User: The target is 50S ribosomal protein L6 from Neoehrlichia: MSRIGSMPIIIPQNISVELLENNVTVSSSKGSSSFILNYGIECKIQDGKLFLINNKKLAKSKAMWGTYRSCINNLIQGYSQGFCAELEVKGVGYKVENYNDKSLLVSVGYSHGIIYSVPDDIDVKCVKSTQILINGISKERVSMLASEICSLRKYNVYKGKGIFIKGKVMRRKEINKKK

The starting binder is a nanobody: EVQLVESGGGLVQPGGSLRLSCAASGRTSSLNHMAWFRQAPGQEREFVAGIRLSTTVLLYADSVRGRFTNSRDNSKNTLYLQMNSLRAEDTAVYYCAATRDKDPGGAFEPEYYDYWGQGTLVTVSS

Predicted structure:
Amino acid sequence: MSRIGSMPIIIPQNISVELLENNVTVSSSKGSSSFILNYGIECKIQDGKLFLINNKKLAKSKAMWGTYRSCINNLIQGYSQGFCAELEVKGVGYKVENYNDKSLLVSVGYSHGIIYSVPDDIDVKCVKSTQILINGISKERVSMLASEICSLRKYNVYKGKGIFIKGKVMRRKEINKKK
Amino acid sequence: EVQLVESGGGLVQPGGSLRLSCAASGRTSSLNHMAWFRQAPGQEREFVAGIRLSTTVLLYADSVRGRFTNSRDNSKNTLYLQMNSLRAEDTAVYYCAATRDKDPGGAFEPEYYDYWGQGTLVTVSS
């Protein structure tokens, strides 16, 4: 039965993947990250494609097969294209401004503006006064920061005011095509 | 149980500096957010600065931008507030607050925080 784990992952030309025993290392000019395979799951590279092979020896191997594939694919995409989340700010008087390279000035109904500063592995910027773009290598961290920025003023459907996520965290190319 | 103890308050001249400390003790391993609030006489508590412990994101009220710096000891649950270029309007009791809530909600409201310190008085006067 075909599963997510059985699907090959295409390795972009600017991405290096190194296999050492159970350790898979994904590298690019942006950095490197490693991932350890357990539960009898093996990794092979052939013709620029990465395959995960489930030797079906352990009870947990079926569940972990798809999980490992998704994790490795996210690492490859993060070091290749990166991940982006797009937020929208709605409401009269609500706005965002770029404060500096790592910070936003957010005005969303408090008695004062808020300086929101992010760690070095994440980039944020606003486009016009109503749109926030979050970029990073880690899909998980981009998604987490998107949720945190929305919490500065959660969108109120009845008032039509707040910050909300426009869709899911996407690869940067996919977002550019949609917008 | 979490206990928060502020220190470092005092009397300072306009343009001066103070460094506040908030030592967290007790069951601190699952704290997710810490912040400074302040309350001047006749006013409600207002957010000053905060930190999301999981992401290390720093938050500041616009009124203190460029003058106050929030920081945390890497090995401890001690939150610091470096206050520079102090003004008379910064006179207030400064409170440290913390929560275990993982929801990053509106951390600018006092109701978000479960644990509070006793406060430390900062007076900016010539």

What is the site like?

Expert: On the target, helical residues including Met144, Leu145, Glu148, Ser151 and Leu152 lie beside a strand running from Ile114 to Ser117, with Tyr110 and Lys154 in loops. The site mixes hydrophobic surface with charged and polar groups. All structures and outcomes here are computed predictions, with no experimental measurement behind them. Numbering runs sequentially along each chain and follows no antibody scheme.

User: What does Gly105→Leu do in the binder's CDR3 loop?

Expert: The starting design has no reliable pose, so Gly105 has no contacts to describe. The variant ranks lower, and the start remains the running best. Its placement is also uncertain, which leaves the loss unexplained.

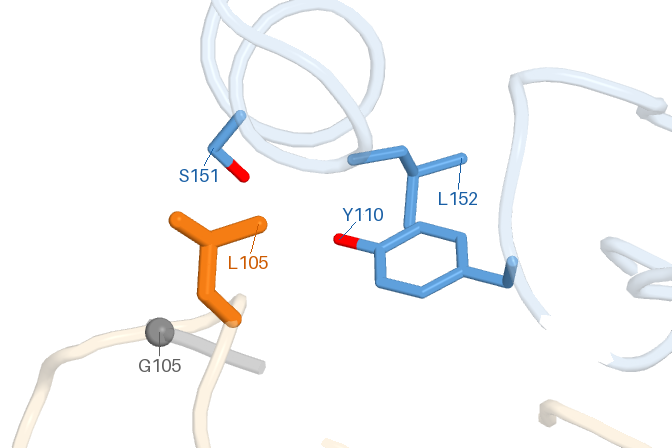
Gly105→Leu near target Tyr110, Ser151 and Leu152, with the old binder laid onto the new pose; the old residue is gray, the new one orange and the target's residues blue. These views use one predicted model apiece and draw its polar contacts as dashes; the text follows the consensus of the predictions, so the two can differ.

User: And Gly106→Asp, next door?

Expert: Gly106 likewise has no assignable partners. This mutation is a predicted loss and is dropped. The binder still has no settled position, so contacts offer no reason.

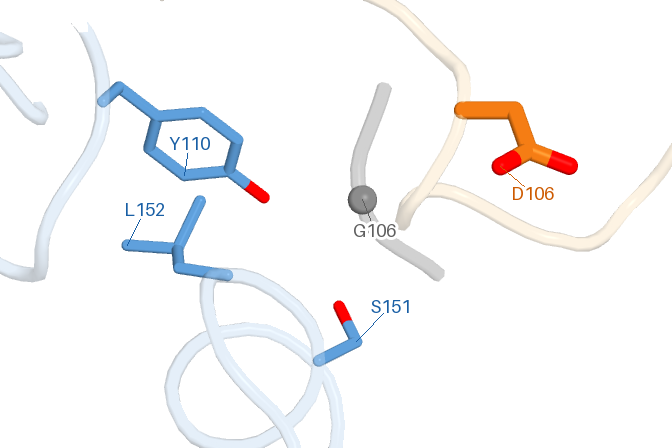
Gly106→Asp, with target Tyr110, Ser151 and Leu152.

User: What about Gly106→Tyr?

Expert: Starting from the same unplaced glycine, predicted affinity increases, and this variant becomes the running best. The binder now has a pose, although Tyr106 makes no consistent contact with the target. Since aspartate does not help here, merely replacing glycine seems insufficient; the aromatic ring may favor a useful loop shape.

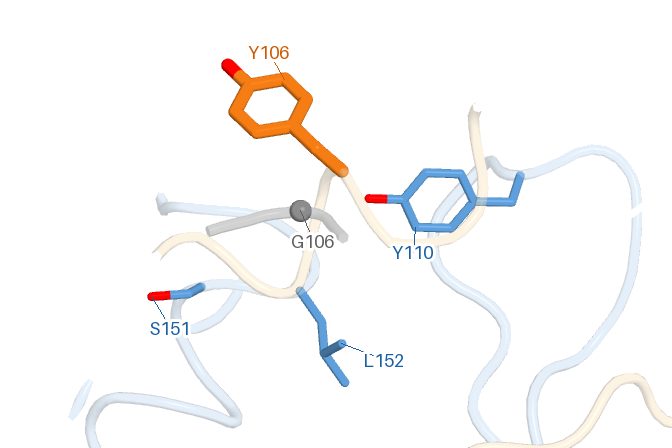
Gly106→Tyr, with target Tyr110, Ser151 and Leu152.

User: What happens with Leu31→Thr, Asn32→Arg, Thr56→Asn and Pro104→Val together?

Expert: In CDR1, Leu31 and Asn32 have no regular target partners. Thr56 in CDR2 grazes target Pro119, and Pro104 in CDR3 rests against target Glu148 and Ser151. The combination gives a large predicted gain, and all four mutations join Tyr106 in the running best.

Thr31 and Arg32 still have no regular partners, Asn56 brushes target Ser117 and Pro119, and Val104 lies against target Glu148 and Leu152. Valine may supply a hydrophobic match for that leucine while freeing the backbone from proline's ring, but no mutation is tested alone, so none can take the credit.

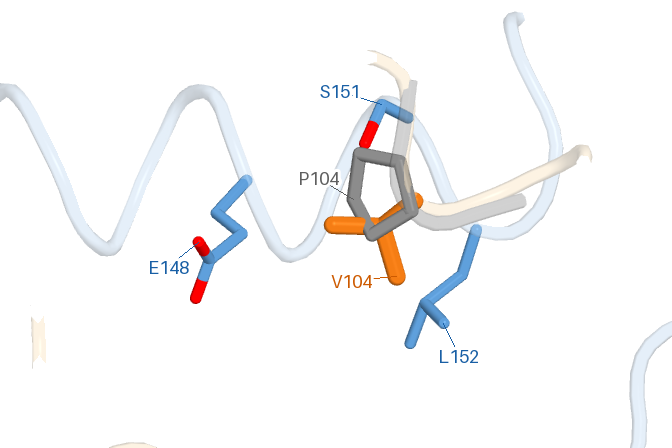
Pro104→Val, with target Glu148, Ser151 and Leu152.

User: How does Gly105→Phe fare on that background?

Expert: Gly105 now hydrogen-bonds through its backbone to target Tyr110 and to the backbone of target Ser151. The variant ranks far lower, so glycine stays. With phenylalanine, the binder can no longer be placed reliably. Such a close backbone approach probably leaves little room for a bulky side chain, or needs a conformation that glycine adopts most easily. Either would also fit the earlier loss with leucine.

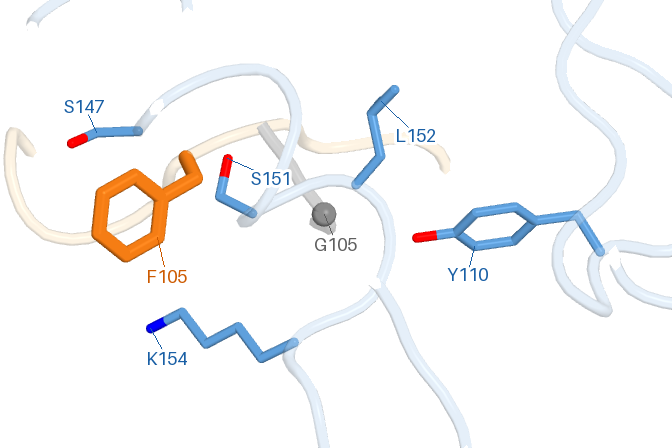
Gly105→Phe, with the variant laid onto the earlier design's pose beside target Tyr110, Ser147, Ser151, Leu152 and Lys154.

User: What about Ser54→Gly in CDR2?

Expert: Ser54 only skims target Arg141. The mutation is predicted to be harmful and is not kept. Glycine retains that marginal contact, so the interface does not explain the result. Extra flexibility in CDR2 is one possible cost.

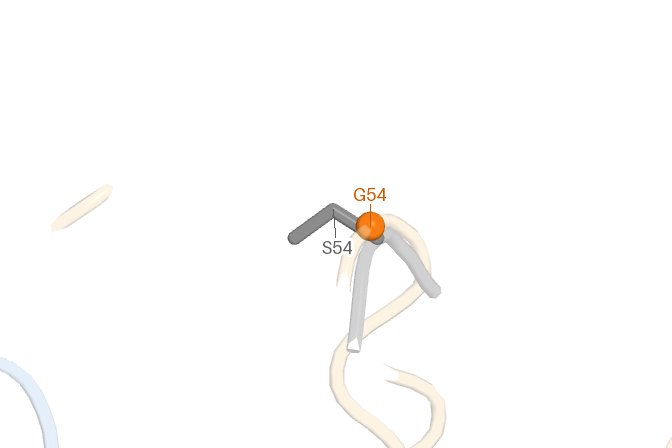
Ser54→Gly, with no target residue close enough to be drawn.

User: And Thr55→Asp?

Expert: Thr55 nestles against target Met144, Leu145 and Glu148, and hydrogen-bonds to that glutamate. Predicted affinity decreases sharply, and the running best keeps threonine. The variant has no dependable pose. Threonine offers a methyl group for hydrophobic neighbors and a hydroxyl for the acid, whereas aspartate would probably put a negative charge in a partly greasy spot beside another negative charge.

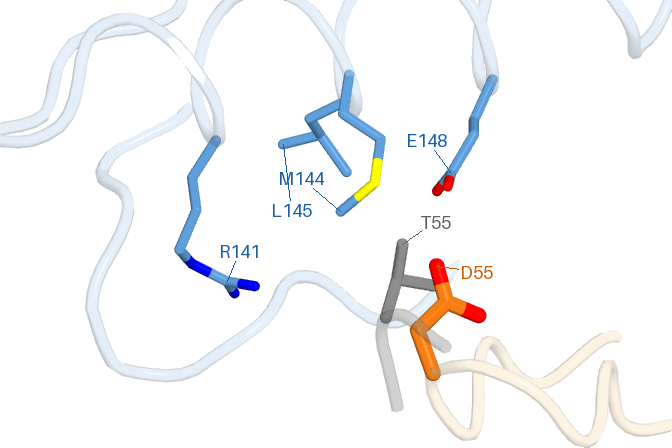
Thr55→Asp, with target Arg141, Met144, Leu145 and Glu148.

User: What does Phe108→Leu do in CDR3?

Expert: Phe108 sits against target Tyr110, Ile114 and Leu152. The mutation is predicted to be harmless, but with the ranking about level it is not adopted. Leucine keeps the contacts with Tyr110 and Ile114 and loses the one with Leu152. This suggests that a sizeable hydrophobic side chain is enough here, aromatic or otherwise.

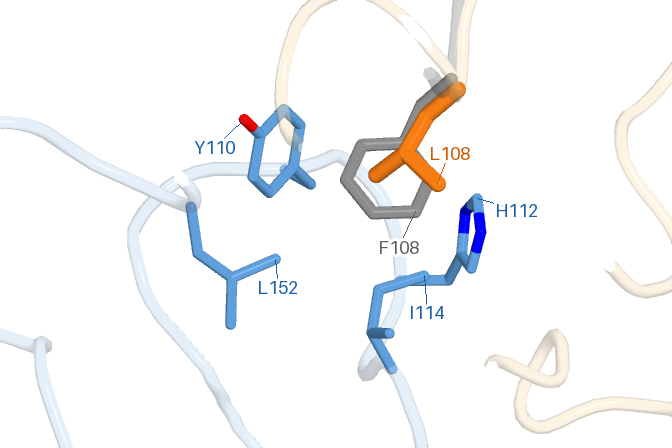
Phe108→Leu, with target Tyr110, His112, Ile114 and Leu152.

User: How about its neighbor, Ala107→Gly?

Expert: Ala107 has no lasting contact with the target. The result is a large predicted loss, so alanine stays. Glycine has no such contact either, but the interface around it changes. Binder Val104 leaves target Leu152, and binder Gly105 loses its hydrogen bonds to target Tyr110 and Ser151, while binder Tyr106 takes up a backbone bond with Ser151. Alanine probably helps hold the loop in the shape its neighbors need.

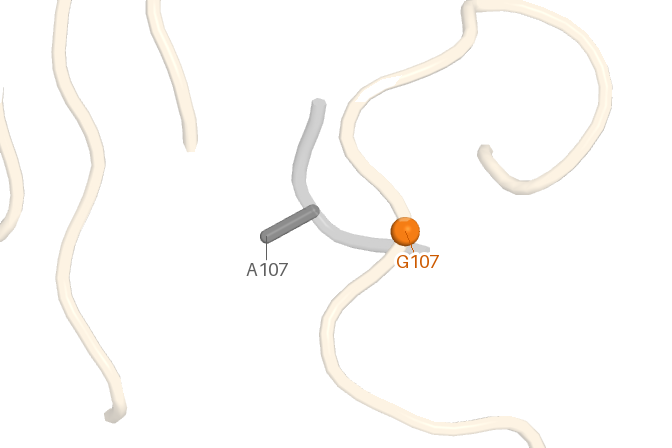
Ala107→Gly, with no target residue near enough to appear.

User: What happens with Arg52→Lys in CDR2?

Expert: Arg52 lies against target Glu148 and forms a salt bridge with it. The lysine variant ranks far lower and is set aside. It keeps both the packing and the salt bridge, so those contacts do not account for the drop. Arginine's longer reach and flat, branched charged group may give a hydrogen-bonding geometry that lysine cannot match.

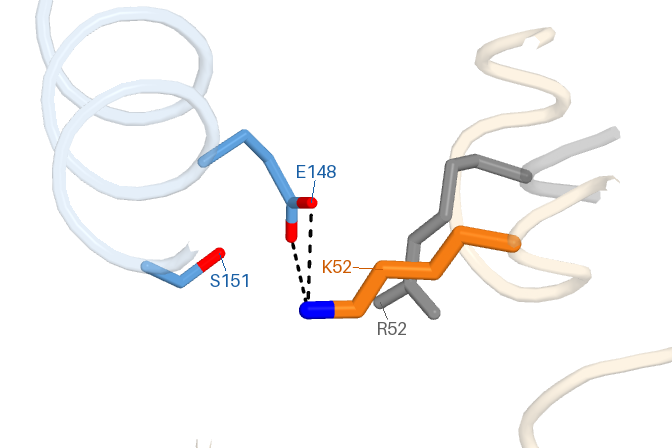
Arg52→Lys, with target Glu148 and Ser151.

User: And Thr99→Leu, near the start of CDR3?

Expert: The binder's Thr99 makes no persistent target contact. This mutation is predicted to be helpful and is carried into the running best. Leu99 does not engage the target either, but binder Asp103 now rests against target Ser151. The benefit is probably indirect, perhaps from better packing at the base of the loop.

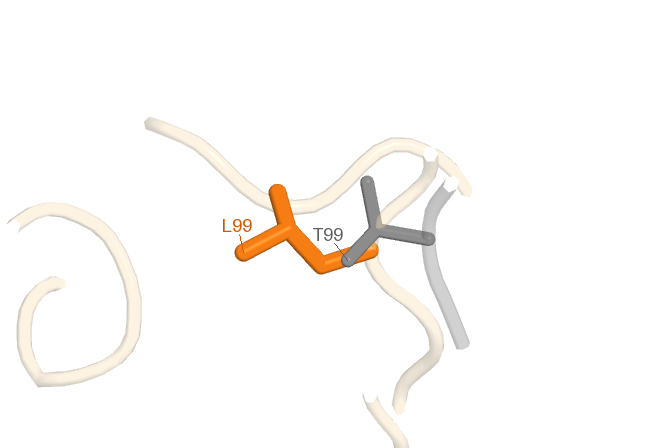
Thr99→Leu, with no target residue within drawing range.

User: What about Val57→Ile in CDR2?

Expert: Val57 leans on target Tyr116. Predicted affinity decreases greatly, and valine is retained. Isoleucine still meets Tyr116 and also reaches target Leu145, but binder Thr55 loses its packing against Leu145 and Glu148, along with its hydrogen bond to Glu148. The extra carbon seems to crowd Thr55 away from the helix, so a new contact comes at a neighbor's expense.

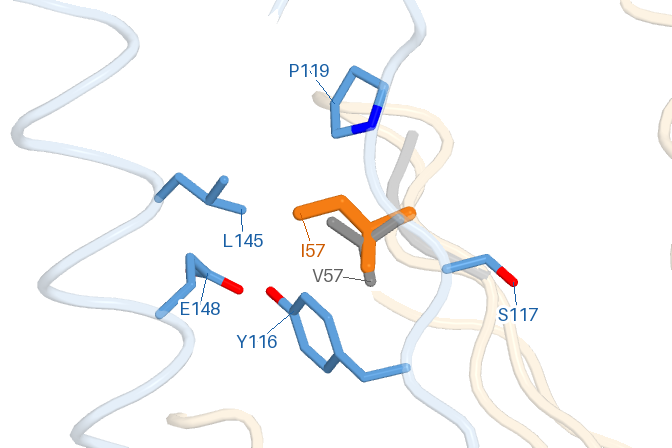
Val57→Ile, with target Tyr116, Ser117, Pro119, Leu145 and Glu148.

User: How does His33→Phe in CDR1 fare?

Expert: His33 has no stable partner on the target. The variant ranks lower, leaving the running best unchanged. Phe33 finds no partner either; elsewhere, binder Leu59 gains contact with target Ile114 while binder Val104 loses contact with target Glu148. The larger, nonpolar ring may nudge the nearby loops into a less favorable arrangement.

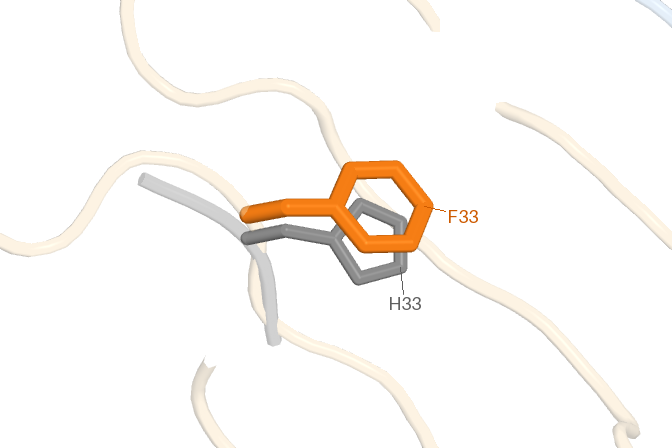
His33→Phe, with no target residue close enough to show.

User: What does Arg52→Lys do now that Leu99 is present?

Expert: Arg52 still lies against target Glu148 in a salt bridge. The mutation again brings a large predicted loss, and arginine stays. Lysine preserves those interactions, and binder Val57 picks up target Pro119. However, binder Thr55, Asp103 and Val104 lose their packing against target Leu145, Ser151 and Glu148, respectively. Both lysine variants suggest that positive charge alone is insufficient, and here arginine may also help seat the surrounding loops.

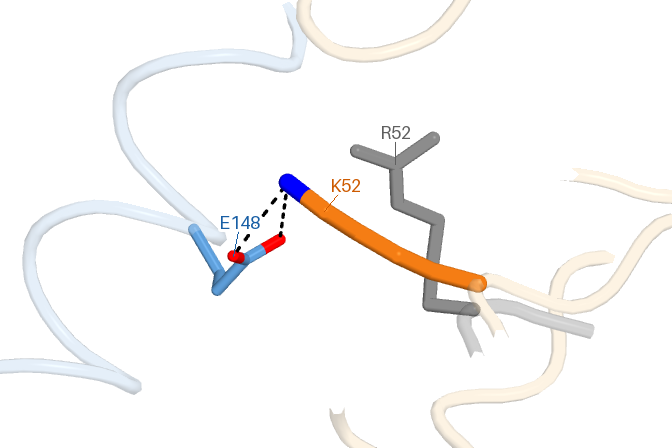
Arg52→Lys, with target Glu148.

User: And Ser54→Thr?

Expert: Ser54 has just its glancing contact with target Arg141. Predicted affinity is essentially unchanged, and serine remains. Threonine lightly touches target Arg141 and Met144. Given the loss with glycine, this position may benefit from a small side chain that limits backbone freedom or supplies a hydroxyl.

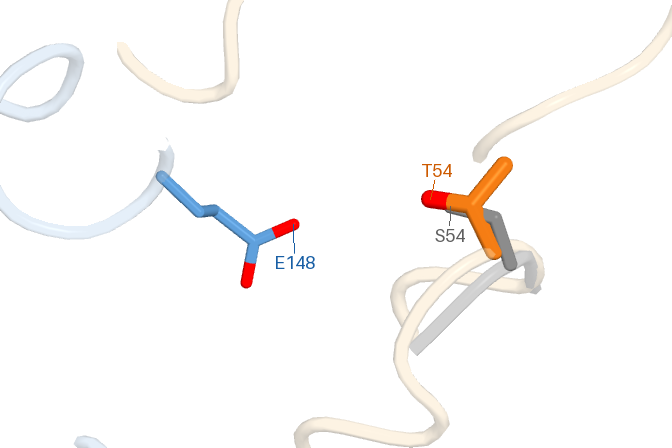
Ser54→Thr, with target Glu148.

User: Which design is best overall?

Expert: It is the variant carrying Leu31→Thr, Asn32→Arg, Thr56→Asn, Thr99→Leu, Pro104→Val and Gly106→Tyr. It ranks far higher than the start, and its interface is predicted with moderate confidence.

Its sequence is: EVQLVESGGGLVQPGGSLRLSCAASGRTSSTRHMAWFRQAPGQEREFVAGIRLSTNVLLYADSVRGRFTNSRDNSKNTLYLQMNSLRAEDTAVYYCAALRDKDVGYAFEPEYYDYWGQGTLVTVSS

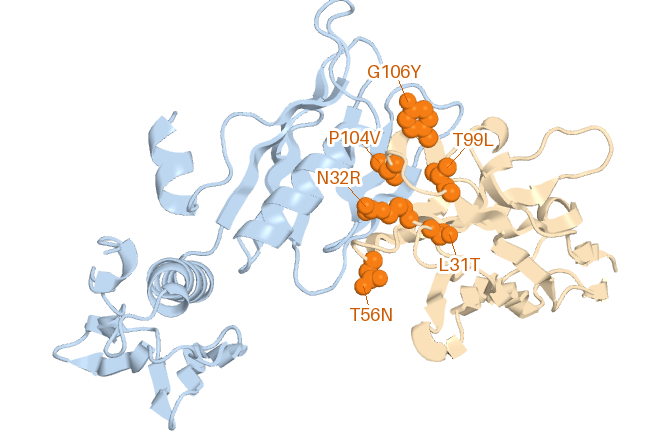
The whole final complex, with the target pale blue, the binder pale orange and the side chains that differ from the start as orange spheres.

User: What does this target want from a binder?

Expert: Around target Glu148, the predictions favor arginine at binder position 52 for the salt bridge and threonine at 55 for a hydrogen bond plus hydrophobic packing. Nearby, a compact valine at 57 suits target Tyr116.

In CDR3, they favor glycine at 105, whose backbone bonds to target Tyr110 and Ser151, and a hydrophobic phenylalanine or leucine at 108. Binder Val104 covers target Glu148, Ser151 and Leu152, and binder Asp103 forms a salt bridge with target Lys154, though neither contribution is isolated. The binder's Leu99, Tyr106 and Ala107 are favored too, probably for shaping the loop.

Along the target strand and its adjoining loop, binder Leu58, Tyr60 and Asp62 pair backbone to backbone with target Ser117, Ile115 and Gly113, respectively. Binder Leu59 meets target Tyr116, and binder Arg65 lies against target Tyr99 and Ile115. No variant tests the side-chain preferences of these positions.

The predictions disfavor bulk at binder position 105, aspartate at 55 or 106, glycine at 54 or 107, and phenylalanine at 33. They also argue against lysine at 52 and isoleucine at 57, conservative as those mutations look.